Biochemist: The target is a disease resistance protein from Solanoideae.

Target sequence: MLKVSDCGKWRNLMSTSVGRGALNLRILKIDGCQSMEEVITKEEQQGEGTMTLFPLLEELKLWDLPKLGHFFLTNEALEFPFLREVLIDDCPEMKTFVQQGISVSTPSLKWVNYDDKVKLDDLNTWTQQRFTSQVCLV

Starting minibinder sequence: NNYVVIEIETKDLTVIVILTKEGKAIVTFQSGKYIKIVTIPEDVLDKLEGLIIKVAFPKDPKLPTAEDKIDYLYDTLKAQ

Co-folded model of the target and the binder:
């Protein structure tokens, strides 16, 4: 488990190289980080195809992150095969999880924001729909 | 008030970082009964928080045990 709370100055939590090395991370929780704009910051390396990040992740909770715009601004598809639970709450600027149009496959996802009737198996699509619902389309 | 800013828990390693109102970070490393504590300035924490994460989670053949990871991180932070 990694839990980070109230990191007032940090604009991101870790680089891609740090994140790829966290092979055993199962639970990631981040709350109250007022300056955080992204969780994973992209290094200058270019990858192709599906990227492996947190391959054993089971639980992701992001809350009270007022400047968070995305989890990881990548054009590479992500897969979280064991991710079962997601909370994204009080993140008003979070428009997408990754770049728009990129797949974030979550085949094991059972709960999103305490809703066990989620029918989406793509976290990027869910995140965009959440943002659209939060912002009135007038 | 003092508060926990980072909590890391693996099967055999715990790292707790407490930020004080005086601008210090108290870093506690623990594996079972093996405990080390170091206090560093907040700006050192900001510089080295990525290193703490980088060492704590991956398997490292140079740091195969939690105690080896603790000694490496403690010595690195202490030298600041």
């Amino acid at each position: 488990m990694l839990k980070v709370s109230d990191c007032g100055k940090w604009r991101n939590l870790m680089s891609t190289s740090v994140g790829r090395g966290a092979l055993n991370l199962r639970i990631l929780k981040i709350d109250g980080c007022q300056s955080m704009e992204e969780v994973i910051t992209k290094e200058e390396q270019q990858g192709e195809g599906t990227m492996t990040l947190f391959p054993l992740l089971e639980e992701l909770k992001l809350w009270d992150l007022p400047k968070l715009g995305h989890f990881f601004l990548t054009n590479e598809a992500l897969e979280f095969p064991f991710l079962r639970e997601v909370l994204i709450d009080d993140c008003p600027e979070m428009k997408t999880f990754v770049q728009q149009g990129i797949s974030v496959s979550t085949p094991s996802l059972k709960w999103v924001n305490y809703d066990d009737k989620v029918k989406l198996d793509d976290l990027n699509t869910w995140t965009q729909q959440r943002f659209t619902s939060q912002v009135c389309l007038v | 008030n003092n508060y926990v800013v980072i909590e890391i828990e693996t099967k055999d390693l715990t790292v707790i970082v407490i930020l004080t109102k005086e601008g210090k970070a108290i870093v506690t490393f623990q594996s079972g009964k093996y405990i080390k504590i170091v206090t560093i300035p907040e700006d050192v924490l900001d510089k080295l928080e990525g290193l703490i994460i980088k060492v704590a989670f991956p398997k490292d053949p140079k740091l195969p045990t939690a105690e080896d990871k603790i000694d490496y991180l403690y010595d690195t932070l202490k030298a600041q």

Structural biologist: All the structures and binding outcomes we discuss are computed predictions, not measurements.

Biochemist: The first step is Glu7→Arg in the binder. What happens?

Structural biologist: Glu7, on the binder's first strand, rests against target Met1 and shares a backbone hydrogen bond with target Lys3. The mutant scores below the start, which remains the current lead. Arginine keeps both contacts, but binder Tyr3 loses its hydrogen bond to target Asp6, and binder Ile53 leaves target Leu13. A positive charge near Lys3 may be unfavorable.

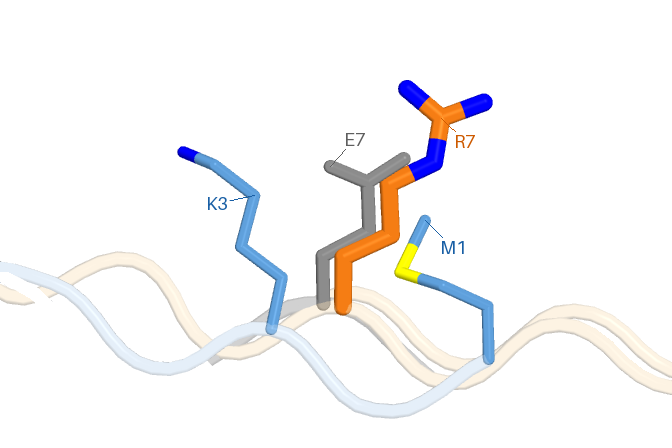
Glu7→Arg, with the old side chain gray, the new one orange, and target Met1 and Lys3 blue. These views use one predicted model apiece and draw its polar contacts as dashes; some don't hold up in repeat predictions, and the text doesn't count them.

Biochemist: What about Ile8→Phe + Glu42→Gly?

Structural biologist: The binder's strand residue Ile8 touches target Leu2, while Glu42, in its first helix, has no consistent partner. Predicted affinity decreases sharply, so the pair is dropped. No reliable bound arrangement emerges. The ring might crowd the interface, or glycine might loosen the helix, but the effects can't be separated.

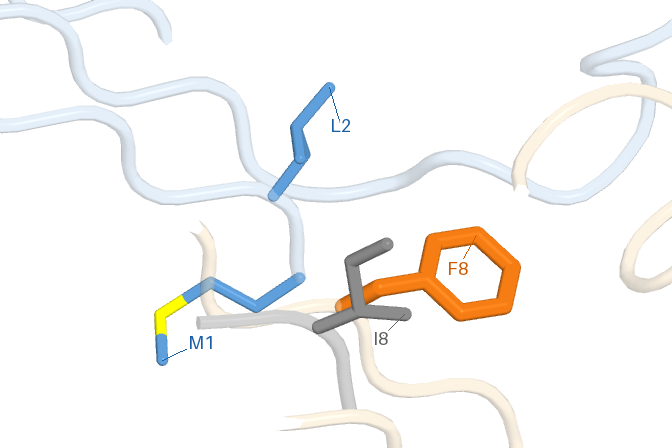
Ile8→Phe beside target Met1 and Leu2.

Biochemist: And Glu7→Pro + Glu49→Tyr?

Structural biologist: Binder Glu7 pairs with the backbone of target Lys3, and Glu49, on the binder helix, leans on target Trp10. This variant scores far below the start and is set aside. Its placement is uncertain. Proline lacks the backbone hydrogen used in strand pairing, which makes it a suspect, though tyrosine could contribute too.

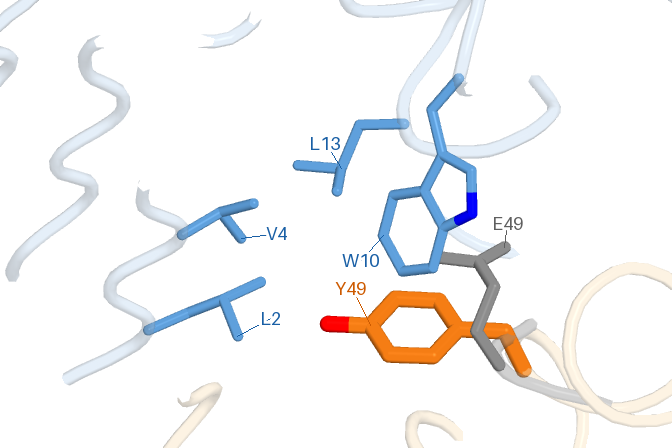
Glu49→Tyr with target Leu2, Val4, Trp10 and Leu13.

Biochemist: How does Asp46→Val fare?

Structural biologist: Asp46, on the binder helix, hydrogen-bonds to target Trp10. The mutation is predicted to be neutral and isn't kept. Valine lies against the tryptophan instead, so nonpolar contact may substitute for the bond. Elsewhere, binder Phe57 gains a backbone hydrogen bond to target Asn24, while the bond to target Asp6 and the contact with target Leu13 disappear.

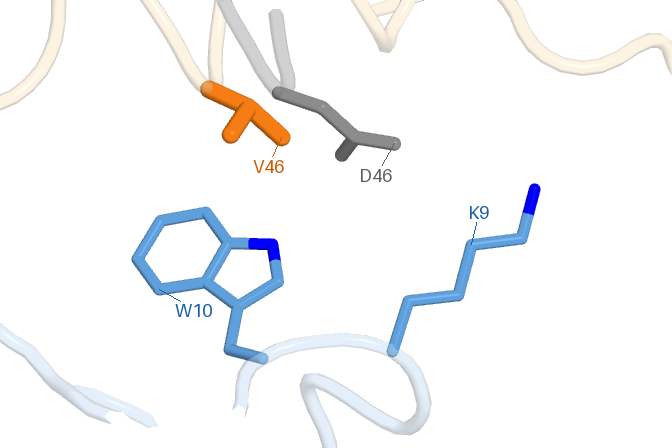
Asp46→Val near target Lys9 and Trp10.

Biochemist: What does Val4→Ile + Ile53→Arg do?

Structural biologist: Binder Val4 only grazes target Ser5, whereas Ile53 reaches from the helix to target Leu13 and Val18. The modelled interaction gets much weaker, and the start stays. There is no dependable docking to inspect. Putting a charge into that hydrophobic patch is a plausible cause, although this step doesn't isolate it.

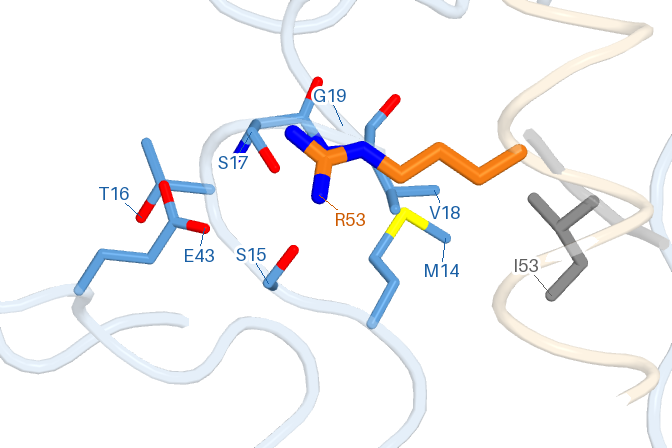
Ile53→Arg laid onto the earlier design's pose, with nearby target residues including Met14, Ser17 and Val18.

Biochemist: What about Lys59→Glu?

Structural biologist: Lys59 sits in the loop after the binder helix and just brushes target Asn24. Predicted affinity increases, making this the current lead. Glutamate finds no steady partner, but binder Phe57 gains a backbone hydrogen bond to Asn24, while binder Ile53 leaves target Leu13. Both shifts also accompany the neutral Asp46→Val, so the contacts don't readily explain the gain.

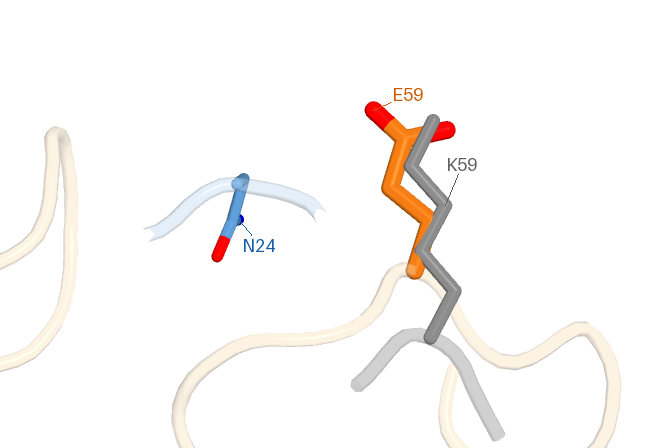
Lys59→Glu beside target Asn24.

Biochemist: And Ile6→Gln on that background?

Structural biologist: Ile6, on the binder strand, sits against target Trp10. The change is predicted to be strongly deleterious and is discarded. The binder can no longer be placed with confidence. A polar amide is probably a poor replacement for hydrophobic packing beside the tryptophan ring.

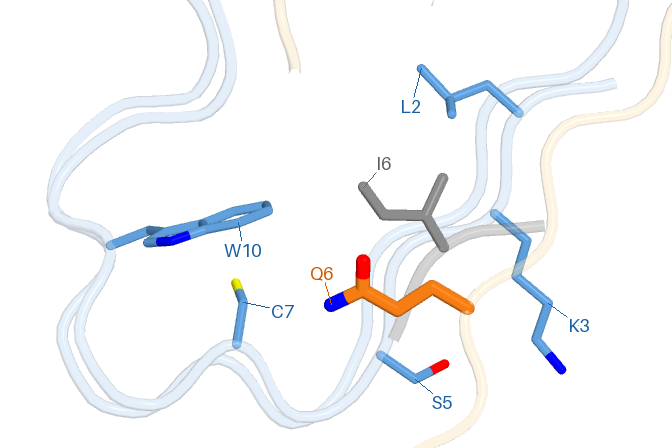
Ile6→Gln laid onto the earlier design's pose, with target Leu2, Lys3, Ser5, Cys7 and Trp10.

Biochemist: What comes of Phe57→Leu?

Structural biologist: Phe57, at the end of the binder helix, nestles among target Met1, Leu2, Ala22 and Leu25, and its backbone bonds to Asn24. Leucine scores below the current lead and isn't adopted. Of those partners it retains only Ala22, suggesting that it underfills the pocket. New contacts form with target Trp10 and Gly21, but the Asp6 hydrogen bond, the Cys7 contact and a salt bridge from binder Glu42 to target Lys9 are lost.

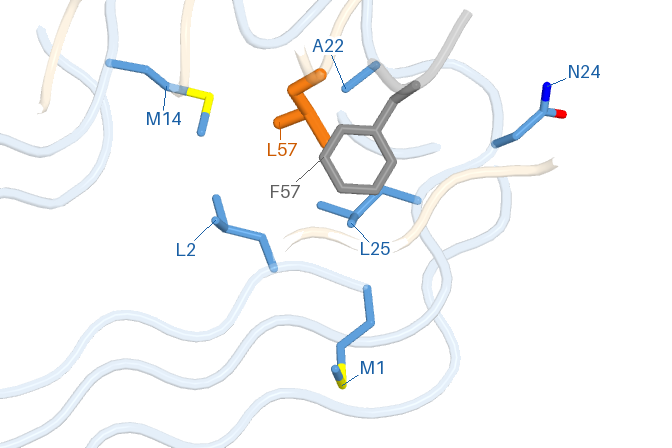
Phe57→Leu among target Met1, Leu2, Met14, Ala22, Asn24 and Leu25.

Biochemist: How about Lys54→Ile?

Structural biologist: Lys54, on the binder helix, makes glancing contact with target Val18. Predicted affinity is about unchanged, so the current lead stands. Isoleucine settles against Val18, but binder Ile53 loses target Met14, perhaps cancelling the benefit.

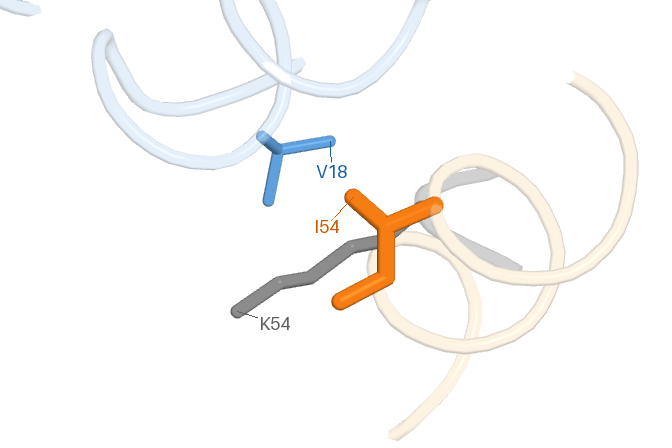
Lys54→Ile next to target Val18.

Biochemist: And Phe57→Ile?

Structural biologist: This replaces the binder ring lying among target Met1, Leu2, Ala22 and Leu25. It is predicted to be very harmful, so phenylalanine stays. Isoleucine reaches only Ala22, and the same links to target Asp6, Cys7 and Lys9 vanish, though binder Glu49 gains a hydrogen bond to target Trp10. Branching close to the backbone may suit this helix position even less than leucine's shape does.

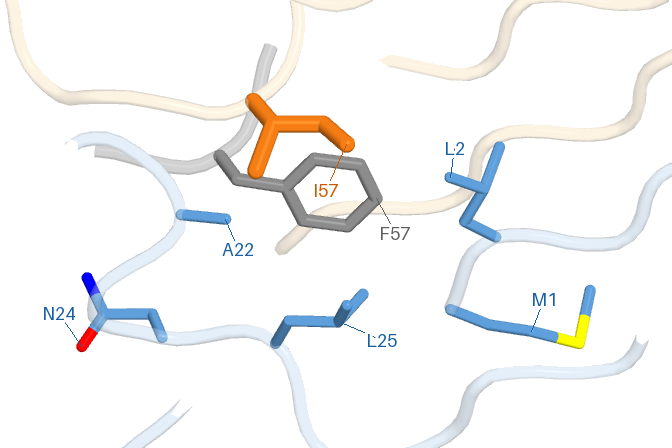
Phe57→Ile with target Met1, Leu2, Ala22, Asn24 and Leu25.

Biochemist: What happens with Glu49→Lys + Lys54→Leu?

Structural biologist: On the binder helix, Glu49 touches target Trp10 and Lys54 skims target Val18. The modelled interaction gets much stronger, and both mutations join Lys59→Glu in the current lead. Lys49 spans target Trp10 and Leu13, and Leu54 meets target Gly21. Binder Val5 and Pro58 pick up target Trp10 and Leu23, respectively, although binder Asp46 loses its hydrogen bond and Ile53 its contact with target Met14. Leucine and lysine's long hydrocarbon stem may cover this nonpolar surface better, but neither can be credited alone.

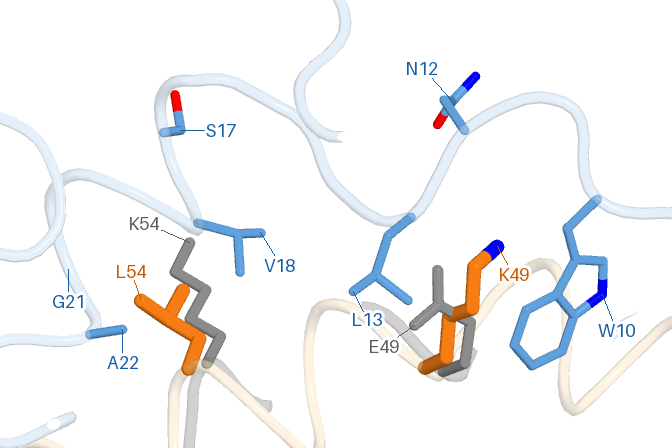
Glu49→Lys + Lys54→Leu facing target residues including Trp10, Leu13, Val18 and Gly21.

Biochemist: What about Pro58→Gly?

Structural biologist: Pro58, in the binder loop, rests on target Leu23. Glycine is predicted to be helpful and is carried forward. It only lightly touches target Gly21 and Asn24, but binder Asp46 now meets target Trp10, and binder Ile53 adds target Leu13 and Met14. A more flexible loop may let the helix seat more closely.

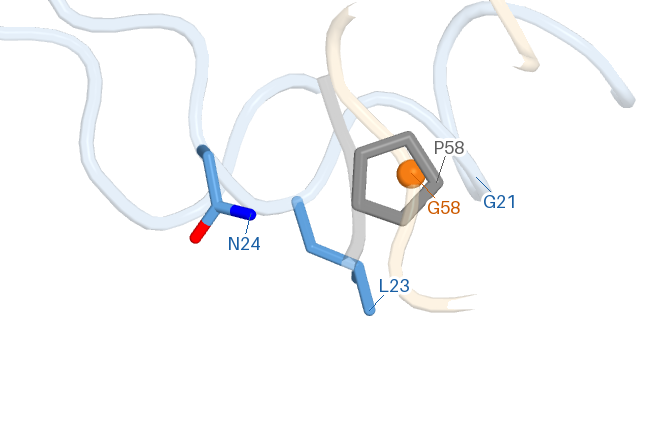
Pro58→Gly near target Gly21, Leu23 and Asn24.

Biochemist: How does Phe57→Tyr do?

Structural biologist: Binder Phe57 occupies the same pocket, now with backbone hydrogen bonds to target Leu23 and Asn24. Tyrosine scores about level with the current lead and isn't kept. It preserves those bonds and the packing against target Leu2, Ala22 and Leu25, and hydrogen-bonds to the backbone of Met1 and Leu2. The new bonds may merely repay the cost of taking a hydroxyl out of water.

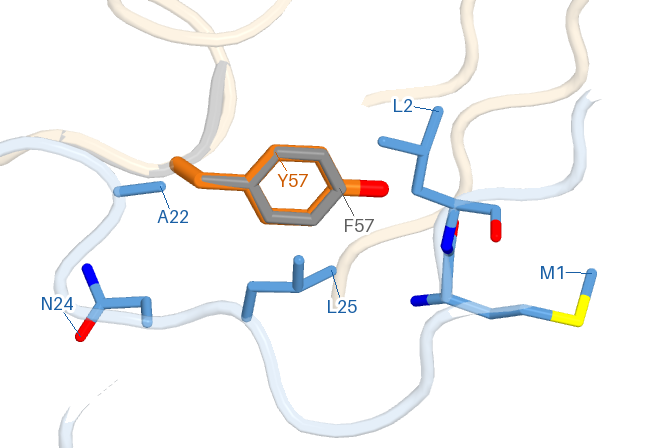
Phe57→Tyr among target Met1, Leu2, Ala22, Asn24 and Leu25.

Biochemist: And Glu7→Leu?

Structural biologist: Binder Glu7 still touches target Met1 and pairs with Lys3. The swap is predicted to be harmless but brings no gain, so glutamate remains. Leucine makes the same contacts. A negative charge therefore seems unnecessary here, even though arginine's positive one may be unwelcome.

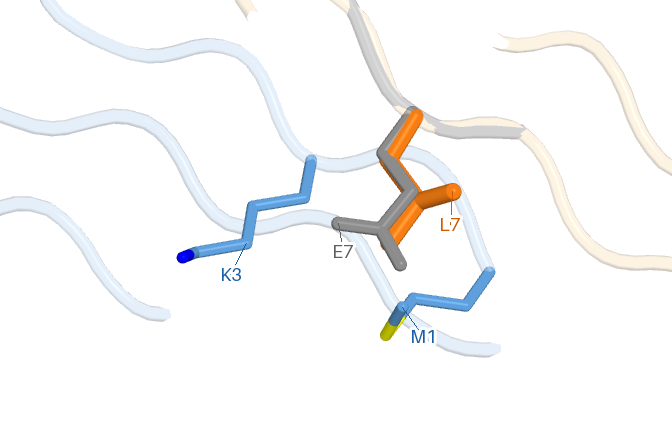
Glu7→Leu beside target Met1 and Lys3.

Biochemist: What does Ile6→Met + Phe57→Leu give?

Structural biologist: Binder Ile6 contacts target Trp10, and Phe57 fills the pocket beside target Leu2. Together the mutations are predicted to be neutral, and neither is retained. Met6 lies against target Leu2 and Val4, while Leu57 touches target Ala22 and Leu25 and keeps the backbone bonds. Methionine may compensate by covering Leu2, but the current lead has also changed since the step with Phe57→Leu alone, so the cause is unclear.

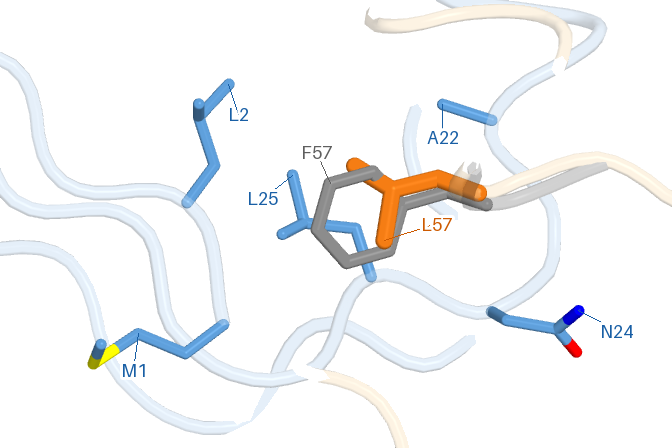
Phe57→Leu with target Met1, Leu2, Ala22, Asn24 and Leu25.

Biochemist: How about Glu59→Asp?

Structural biologist: In the current lead, the loop's Glu59 touches target Leu23 and Asn24 and hydrogen-bonds to the latter. The modelled interaction hardly changes, and glutamate stays. Aspartate keeps the Leu23 contact and the hydrogen bond, so its shorter reach appears sufficient.

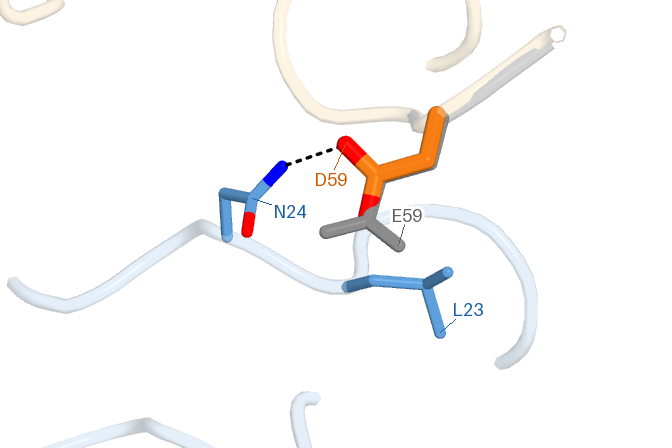
Glu59→Asp next to target Leu23 and Asn24.

Biochemist: Which design comes out best overall?

Structural biologist: The one with Glu49→Lys + Lys54→Leu + Pro58→Gly + Lys59→Glu. It scores far above the start, and its interface is confidently predicted.

Its sequence: NNYVVIEIETKDLTVIVILTKEGKAIVTFQSGKYIKIVTIPEDVLDKLKGLIILVAFGEDPKLPTAEDKIDYLYDTLKAQ

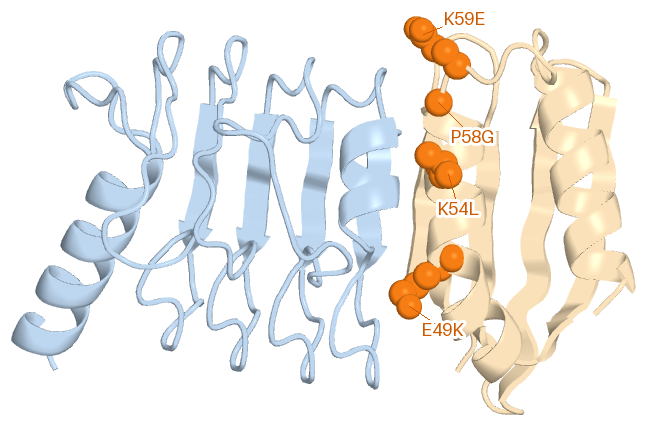
The final complex, with the target pale blue, the binder pale orange and side chains that differ from the start as orange spheres.

Biochemist: So what does this target want from a binder?

Structural biologist: The predictions favor a paired strand beside a helix that covers nonpolar surface. Binder residues 5, 7 and 9 bond through their backbones to target Ser5, Lys3 and Met1. Position 7 accepts glutamate or leucine, position 6 prefers a hydrophobic side chain, and Ile8 covers target Leu2.

On the helix, they favor Lys49 together with Leu54, flanking Ile53, to cover target Trp10, Leu13, Met14, Val18 and Gly21. An aromatic ring at binder position 57 is the most dependable fit for the pocket of target Met1, Leu2, Ala22 and Leu25. The binder loop does well with glycine at 58 and either acidic residue at 59.

The predictions argue against glutamine at 6, arginine at 7, and isoleucine or, depending on context, leucine at 57. Proline at 7, phenylalanine at 8 and arginine at 53 also look risky, though each appears only alongside another mutation.